User: The target is an Enterococcus IrrE N-terminal-like domain-containing protein: MFKYLKEYVDFSVRVNDYISTIMLDNEISCESYNYSRIWKLMQSQGAVIRGFQFNDIASEQIAGLLIQDPLETTIGFNRELDEKSKNFIISHEITHYLFHMDKQNQLFYDTVRDIRSCEHKQLQEFQANIGASIILVPDRVLFYSLKKGWDLSQISDSFGISEDHLVMRLIQMMQANLGLSFRTAKKHTDLFCGTGRVTSVQLATKLEYQIERPNYFTEIV

The starting design is a 64-residue minibinder: MSEKEKFEIMVEIIIEEVKKVLKRLFGYTDKDLEDYDKEVSFDGAIYLKFLSDNGKQVRIQLKN

Computed backbone of the complex, before any changes:
């Protein structure tokens, strides 16, 4: 977990900065943000988002596809996924498209060690999950929603992200940005889920303060 | 049959279904789809990856 906390912080900053730039350039407020704005931008840049039908066993096991060929990139999802699972896998594949692939149809390598190592490939999957969560609900949008007193169900329904993914997201943020143990972060998340609005505002204020400070604190964790 | 053997059989079934889709819809050849890698993420999620010499690549994300 400690290794993953640093990887979480490093990559989440990259994704949030990318999305914040898009929001600024397109005059998108936290109130008006929706992941569809990111998806539409990818499509305007030449990506195709497309559903696929698979036979019984494949349909049970396949979530998504990323198909890169010289003419276009296809971001594919299993058409039988429920809506929130679909949203997550599309955003997961978009993260690979943005950060893990050479847009000239070659494998994009980061600067970490051996690109064929199991650890390198596992890191990219971890990053894709972080990116999916943040594309659906950027940090600033999440804080805005929590400050409005929204509970987990309201955020989940408004942004098309599952409650399970939101719970994991909050736990990761508390561990990485507040230095809490998993057990303590889970307790705070469970209290938020049970009590709602007053706890959400207090939690959002603490997280926002730590995340929006200079990188000094994120580098200390 | 072991859990590992059951899993390997399932992966082969998935690979064959995706090959059919890629050949039919994207014009991929058997050579494009000859080799694949199987990888496991930090959280146990599994994906499969085809690579070819001509810049075509396909990544398959399995459900957790």

Where do they meet?

Expert: Binder strand 3 pairs with the target strand spanning A63 to Q68. Helix 1 covers target F52, F54, I62 and I67, while strand 1 lies near target K121 and E125. Every structure and binding outcome here is computed rather than measured.

User: Is the binder worse after S41T/K63M?

Expert: No, predicted binding is about the same, so the start remains the current lead. T41 touches target E125 as serine does. Loop residue M63 keeps lysine's packing but loses its hydrogen bonds to the backbone of target S59 and E60, which therefore seem dispensable.

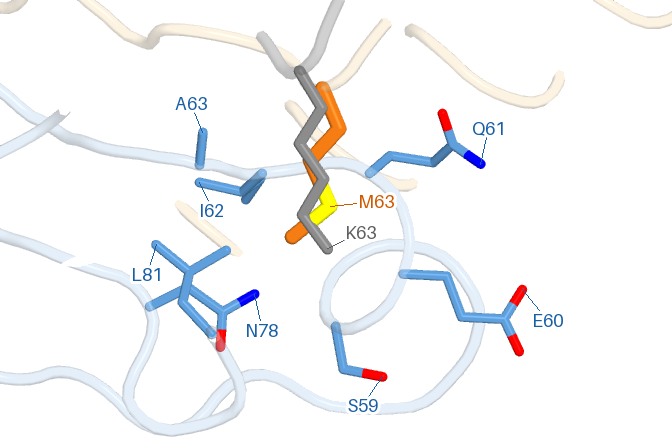
K63M near target S59 to A63, with the old side chain gray, the new one orange and target residues blue. Here and below, any dashes link polar atoms that lie close in one sampled model; a bond that most other predictions lack is treated as absent in the text.

User: True or false: S41Q/N54V would outperform the current lead.

Expert: False, it is predicted to underperform badly. Beforehand, S41 rests on target E125 and loop residue N54 grazes target P70. The variant cannot be placed reliably, so contacts offer no explanation.

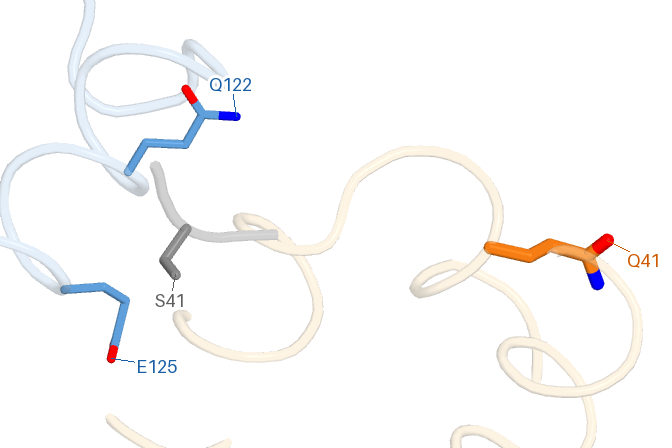
S41Q laid onto the earlier pose, near target Q122 and E125.

User: Does I14V/L25E tighten or loosen the complex?

Expert: It tightens the modelled complex and becomes the current lead. In helix 1, the smaller V14 still contacts target Q61 and I62. Position 25 trades packing against target F52 for a salt bridge with target R50. That charge pairing plausibly helps, though neither edit is tested alone.

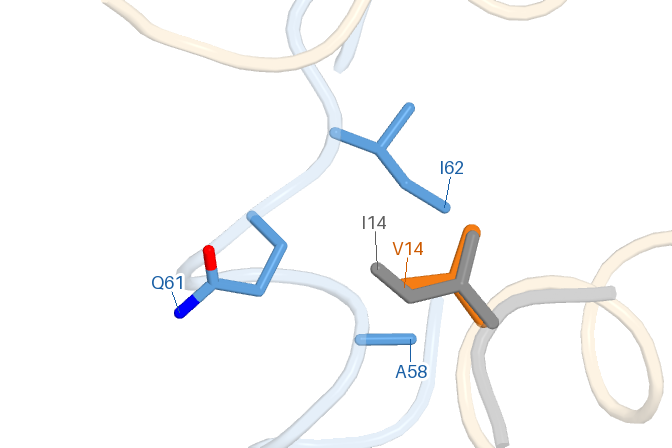
I14V beside target A58, Q61 and I62.

User: What happens to affinity with R59K/I60N?

Expert: Predicted affinity falls sharply, and the pose shifts. On strand 3, R59 pairs with target E93 and E125, whereas K59 meets target E72. Polar N60 loses isoleucine's hold on target I62 and L65, possibly removing a hydrophobic anchor.

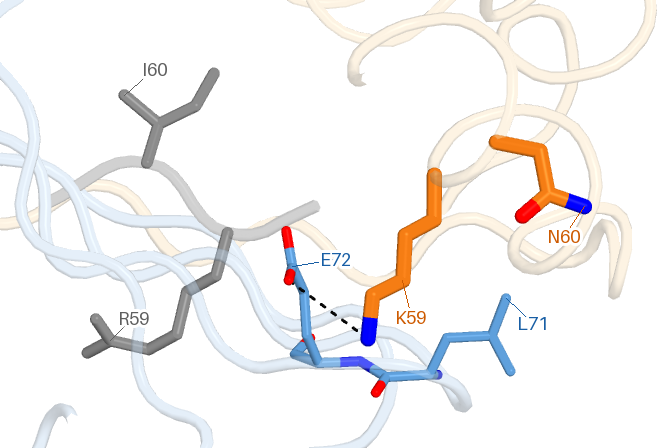
R59K/I60N near target L71 and E72, with the old binder laid onto the new pose.

User: State how V58Y/R59F alters the interaction.

Expert: The predicted interaction is diminished. Y58 still contacts target I67. F59 keeps the backbone bond to target L66, but its uncharged ring cannot replace the salt bridges to target E93 and E125. Either that loss or the added bulk could be responsible.

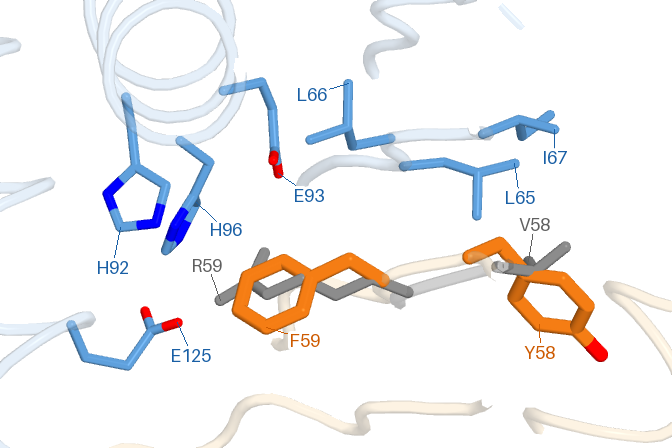
V58Y/R59F near target L66, I67, E93 and E125.

User: Does K56N/Q61N make a worse binder?

Expert: No, it is predicted to bind better and becomes the current lead. Loop position 56 stays peripheral. The shorter N61 keeps strand 3 bonded to target A63 and G64 but lacks glutamine's hydrogen bond to target H92 here. Binder Y47 gains a hydrogen bond to target E125 while some other contacts go, so the benefit may be indirect.

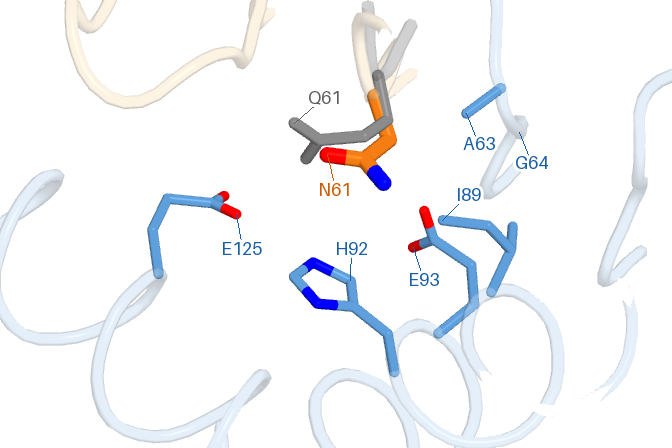
Q61N beside target A63, G64 and H92.

User: True or false: F26L/L62I would outperform the current lead.

Expert: False, the two are predicted to tie. In helix 1, L26 retains target I67 but loses the ring's reach to target F52 and T74, apparently at little cost. Binder position 62 touches target Q61 either way.

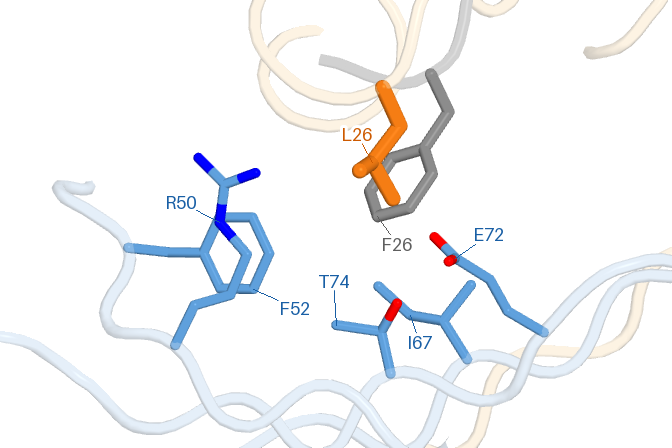
F26L near target F52, I67 and T74.

User: Does R59K/N61Q tighten or loosen the complex?

Expert: It loosens the modelled complex. K59 keeps the salt bridges to target E93 and E125 but loses a hydrogen bond to target H92, while binder Q61 adds contact with target I89. Preserving charge seems insufficient here, though undoing the earlier edit at 61 could equally be the cause.

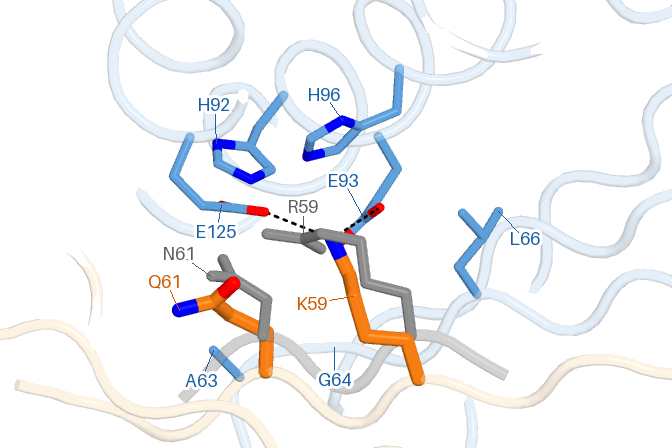
R59K/N61Q near target G64, H92, E93 and E125.

User: What happens to affinity with E17I/N61M?

Expert: Computed affinity falls steeply. In helix 1, E17 hydrogen-bonds to both the side chain and backbone of target N55; nonpolar I17 only touches target A58. M61 adds packing against target I89 and H92. The lost polar bonds are a likely, unproven cause.

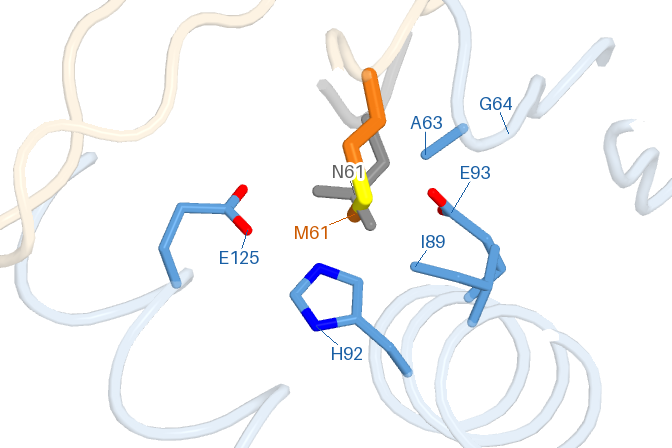
N61M beside target G64, I89 and H92.

User: How does V14R/V58F alter the interaction?

Expert: The modelled interaction is greatly diminished. R14 still meets target Q61 and I62, and F58 still meets target I67. However, binder I60 leaves target L65 and binder E39 loses its salt bridge to target K121, suggesting that the larger side chains disturb the fit.

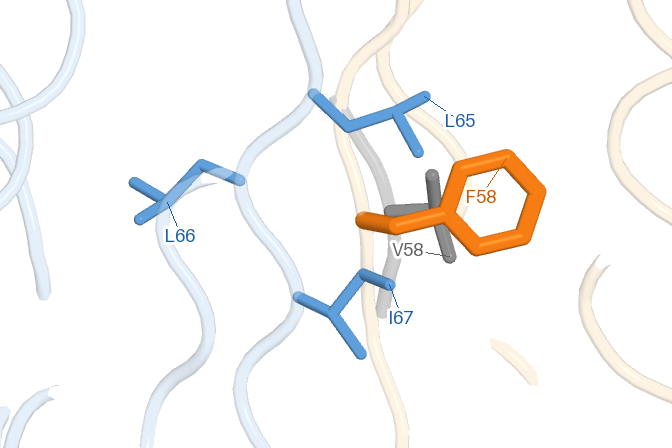
V58F beside target L65, L66 and I67.

User: Is the binder worse after E17K/V40L?

Expert: Yes, predicted binding is far worse. K17 gains a salt bridge with target D56 but gives up the hydrogen bonds to target N55. Position 40, on strand 1, has no stable contact before or after, so suspicion again falls on replacing E17.

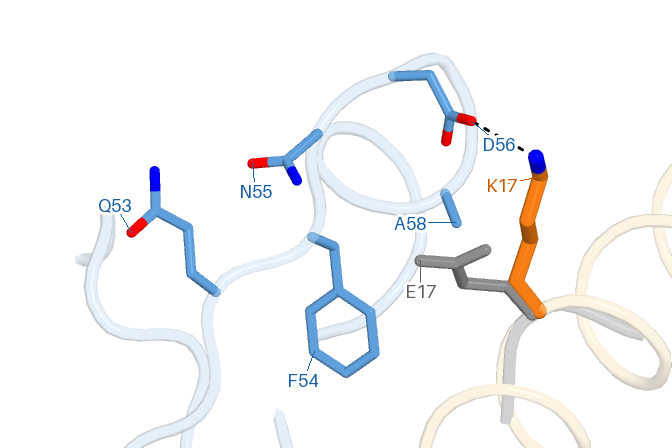
E17K near target N55, D56 and A58.

User: True or false: Y28N/N54A would outperform the current lead.

Expert: False, a tie is expected. N28 loses tyrosine's glancing contact with target D69 and P70, and position 54 still brushes target P70. Both loop positions seem too peripheral for these edits to matter.

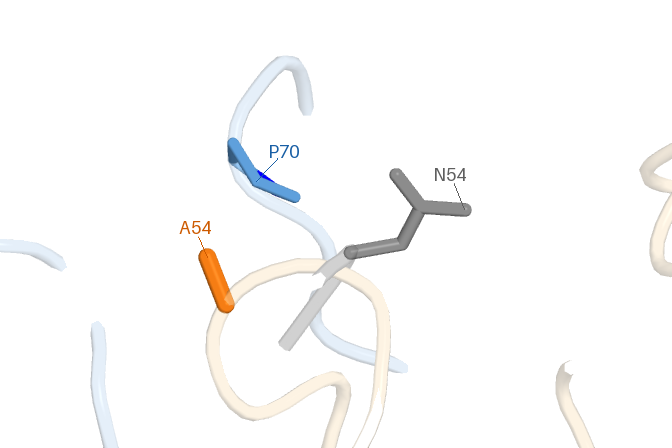
N54A beside target P70.

User: Does V21T/D43Q tighten or loosen the complex?

Expert: Neither; modelled binding is about unchanged. In helix 1, the more polar T21 keeps target F52 but loses F54. Loop residue Q43 adds hydrogen bonds to the backbone of target Q122 and F126. These effects may cancel or both be small.

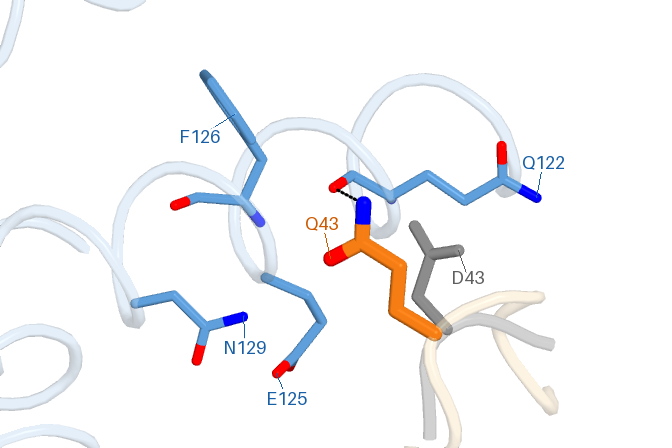
D43Q near target Q122, E125 and F126.

User: What happens to affinity with L22Y/R59I?

Expert: Predicted affinity holds steady. Helix residue Y22 contacts target I67 as leucine does. I59 loses the salt bridges but keeps its backbone bond and lies against target L66 and H96, while binder E39 gains bonds to target S117 and C118. A positive charge at 59 thus appears replaceable in this setting.

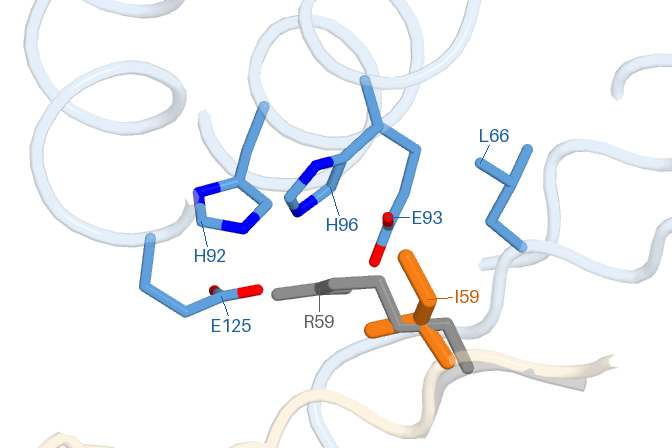
R59I near target L66, E93, H96 and E125.

User: State how E25D/E39L alters the interaction.

Expert: Its predicted strength is essentially unaltered. The shorter D25 still pairs with target R50 but leaves target F52. On strand 1, L39 exchanges the salt bridge to target K121 for wider packing that includes target V112 and C118, perhaps an even trade.

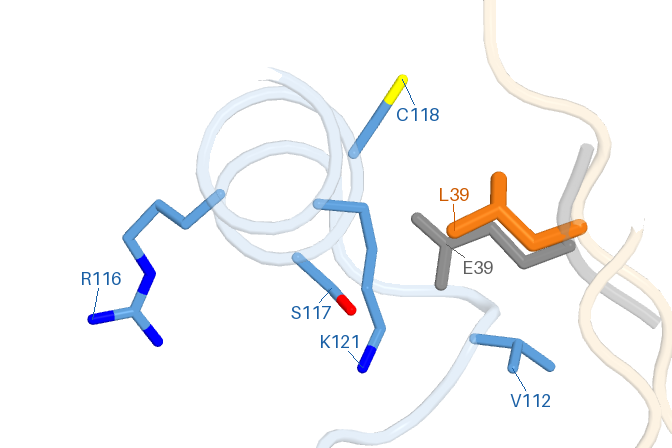
E39L beside target V112, C118 and K121.

User: Does S41I/N56L make a worse binder?

Expert: No, it is predicted to bind better and becomes the current lead. S41 only skims target E125, whereas I41 settles against target C118, K121 and Q122, whose carbon atoms suit a hydrophobic neighbour. Position 56 remains marginal, so I41 is the likelier contributor, though it is not tested alone.

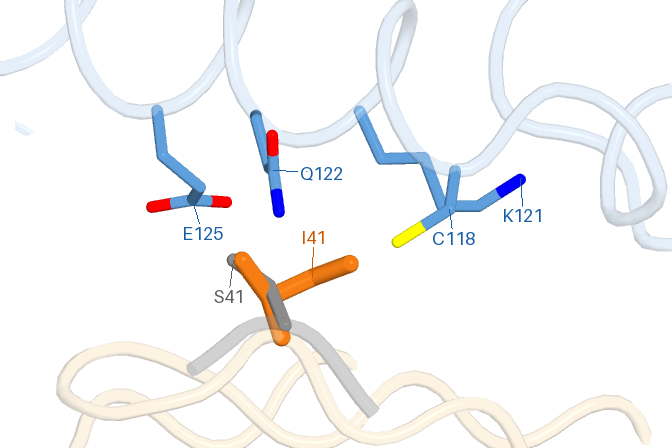
S41I near target C118, K121, Q122 and E125.

User: True or false: I41S/N61F would outperform the current lead.

Expert: False, they tie in the predictions. S41 surrenders isoleucine's packing. F61 loses the hydrogen bond that N61 now makes with target H92, but spreads over target L66, I89, H92, E93, H96 and E125. One edit may offset the other.

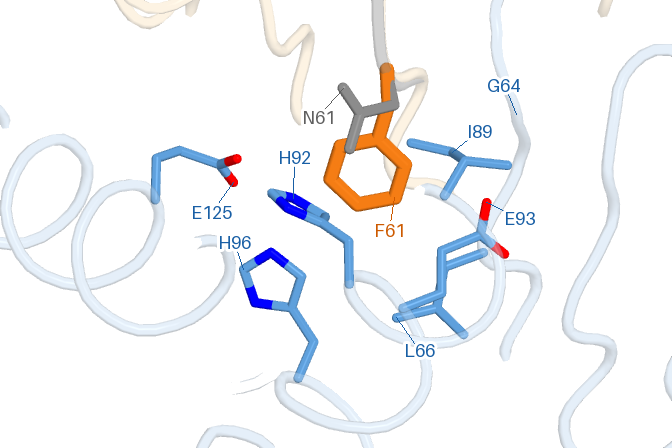
N61F among target L66, I89, H92 and H96.

User: Does F26Y/D37N tighten or loosen the complex?

Expert: Neither, in the model, so the current lead stands. Y26 keeps a ring against target F52 and I67, and its hydroxyl turns the contact with target T74 into a hydrogen bond. Position 37, on strand 1, has no consistent partner either way.

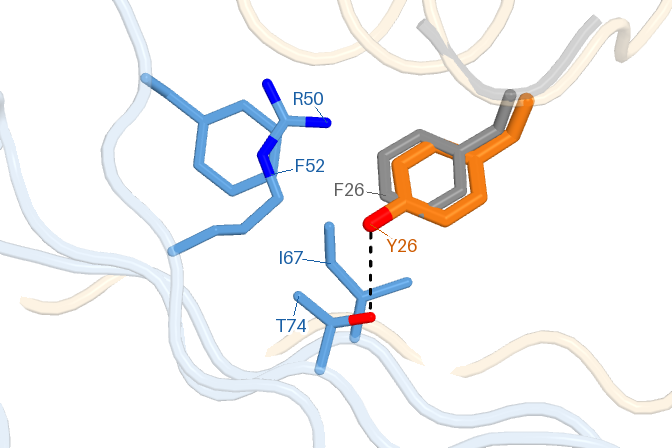
F26Y beside target F52, I67 and T74.

User: Which design comes out best overall?

Expert: The one carrying I14V/L25E/S41I/K56L/Q61N, predicted to bind far better than the start, with a confidently modelled interface: MSEKEKFEIMVEIVIEEVKKVLKREFGYTDKDLEDYDKEVIFDGAIYLKFLSDNGLQVRINLKN

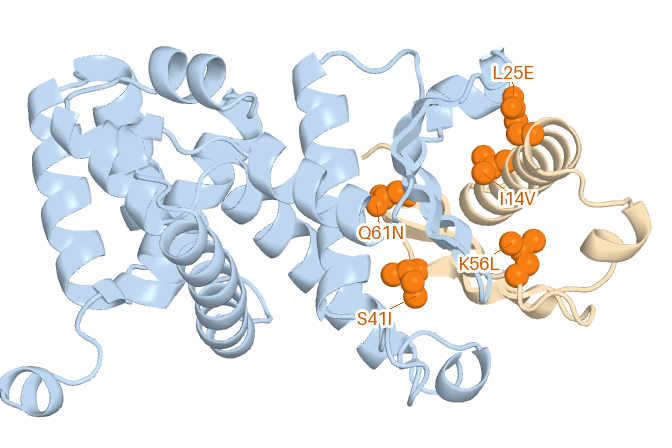
The whole final complex, with the target pale blue, the binder pale orange and side chains that differ from the start as orange spheres.

User: What does this target want from a binder?

Expert: The predictions favor a strand whose backbone, at binder positions 57, 59 and 61, pairs with the target's, with hydrophobic V58 and I60 against target I67, I62 and L65. R59 suits target E93 and E125, although a variant with isoleucine ties. At 61, asparagine fares better than glutamine in paired edits, and phenylalanine appears tolerated.

Along the helix, they favor a compact V14, E17 to hydrogen-bond with target N55, an acid at 25 facing target R50, and largely nonpolar side chains at 21, 22 and 26. On strand 1, they favor hydrophobic I41 against target C118, K121 and Q122.

They argue against replacing E17, making 60 polar, putting arginine at 14 or an aromatic ring at 58, and combining S41Q with N54V. Because the edits all come in pairs, each single-position preference remains an inference.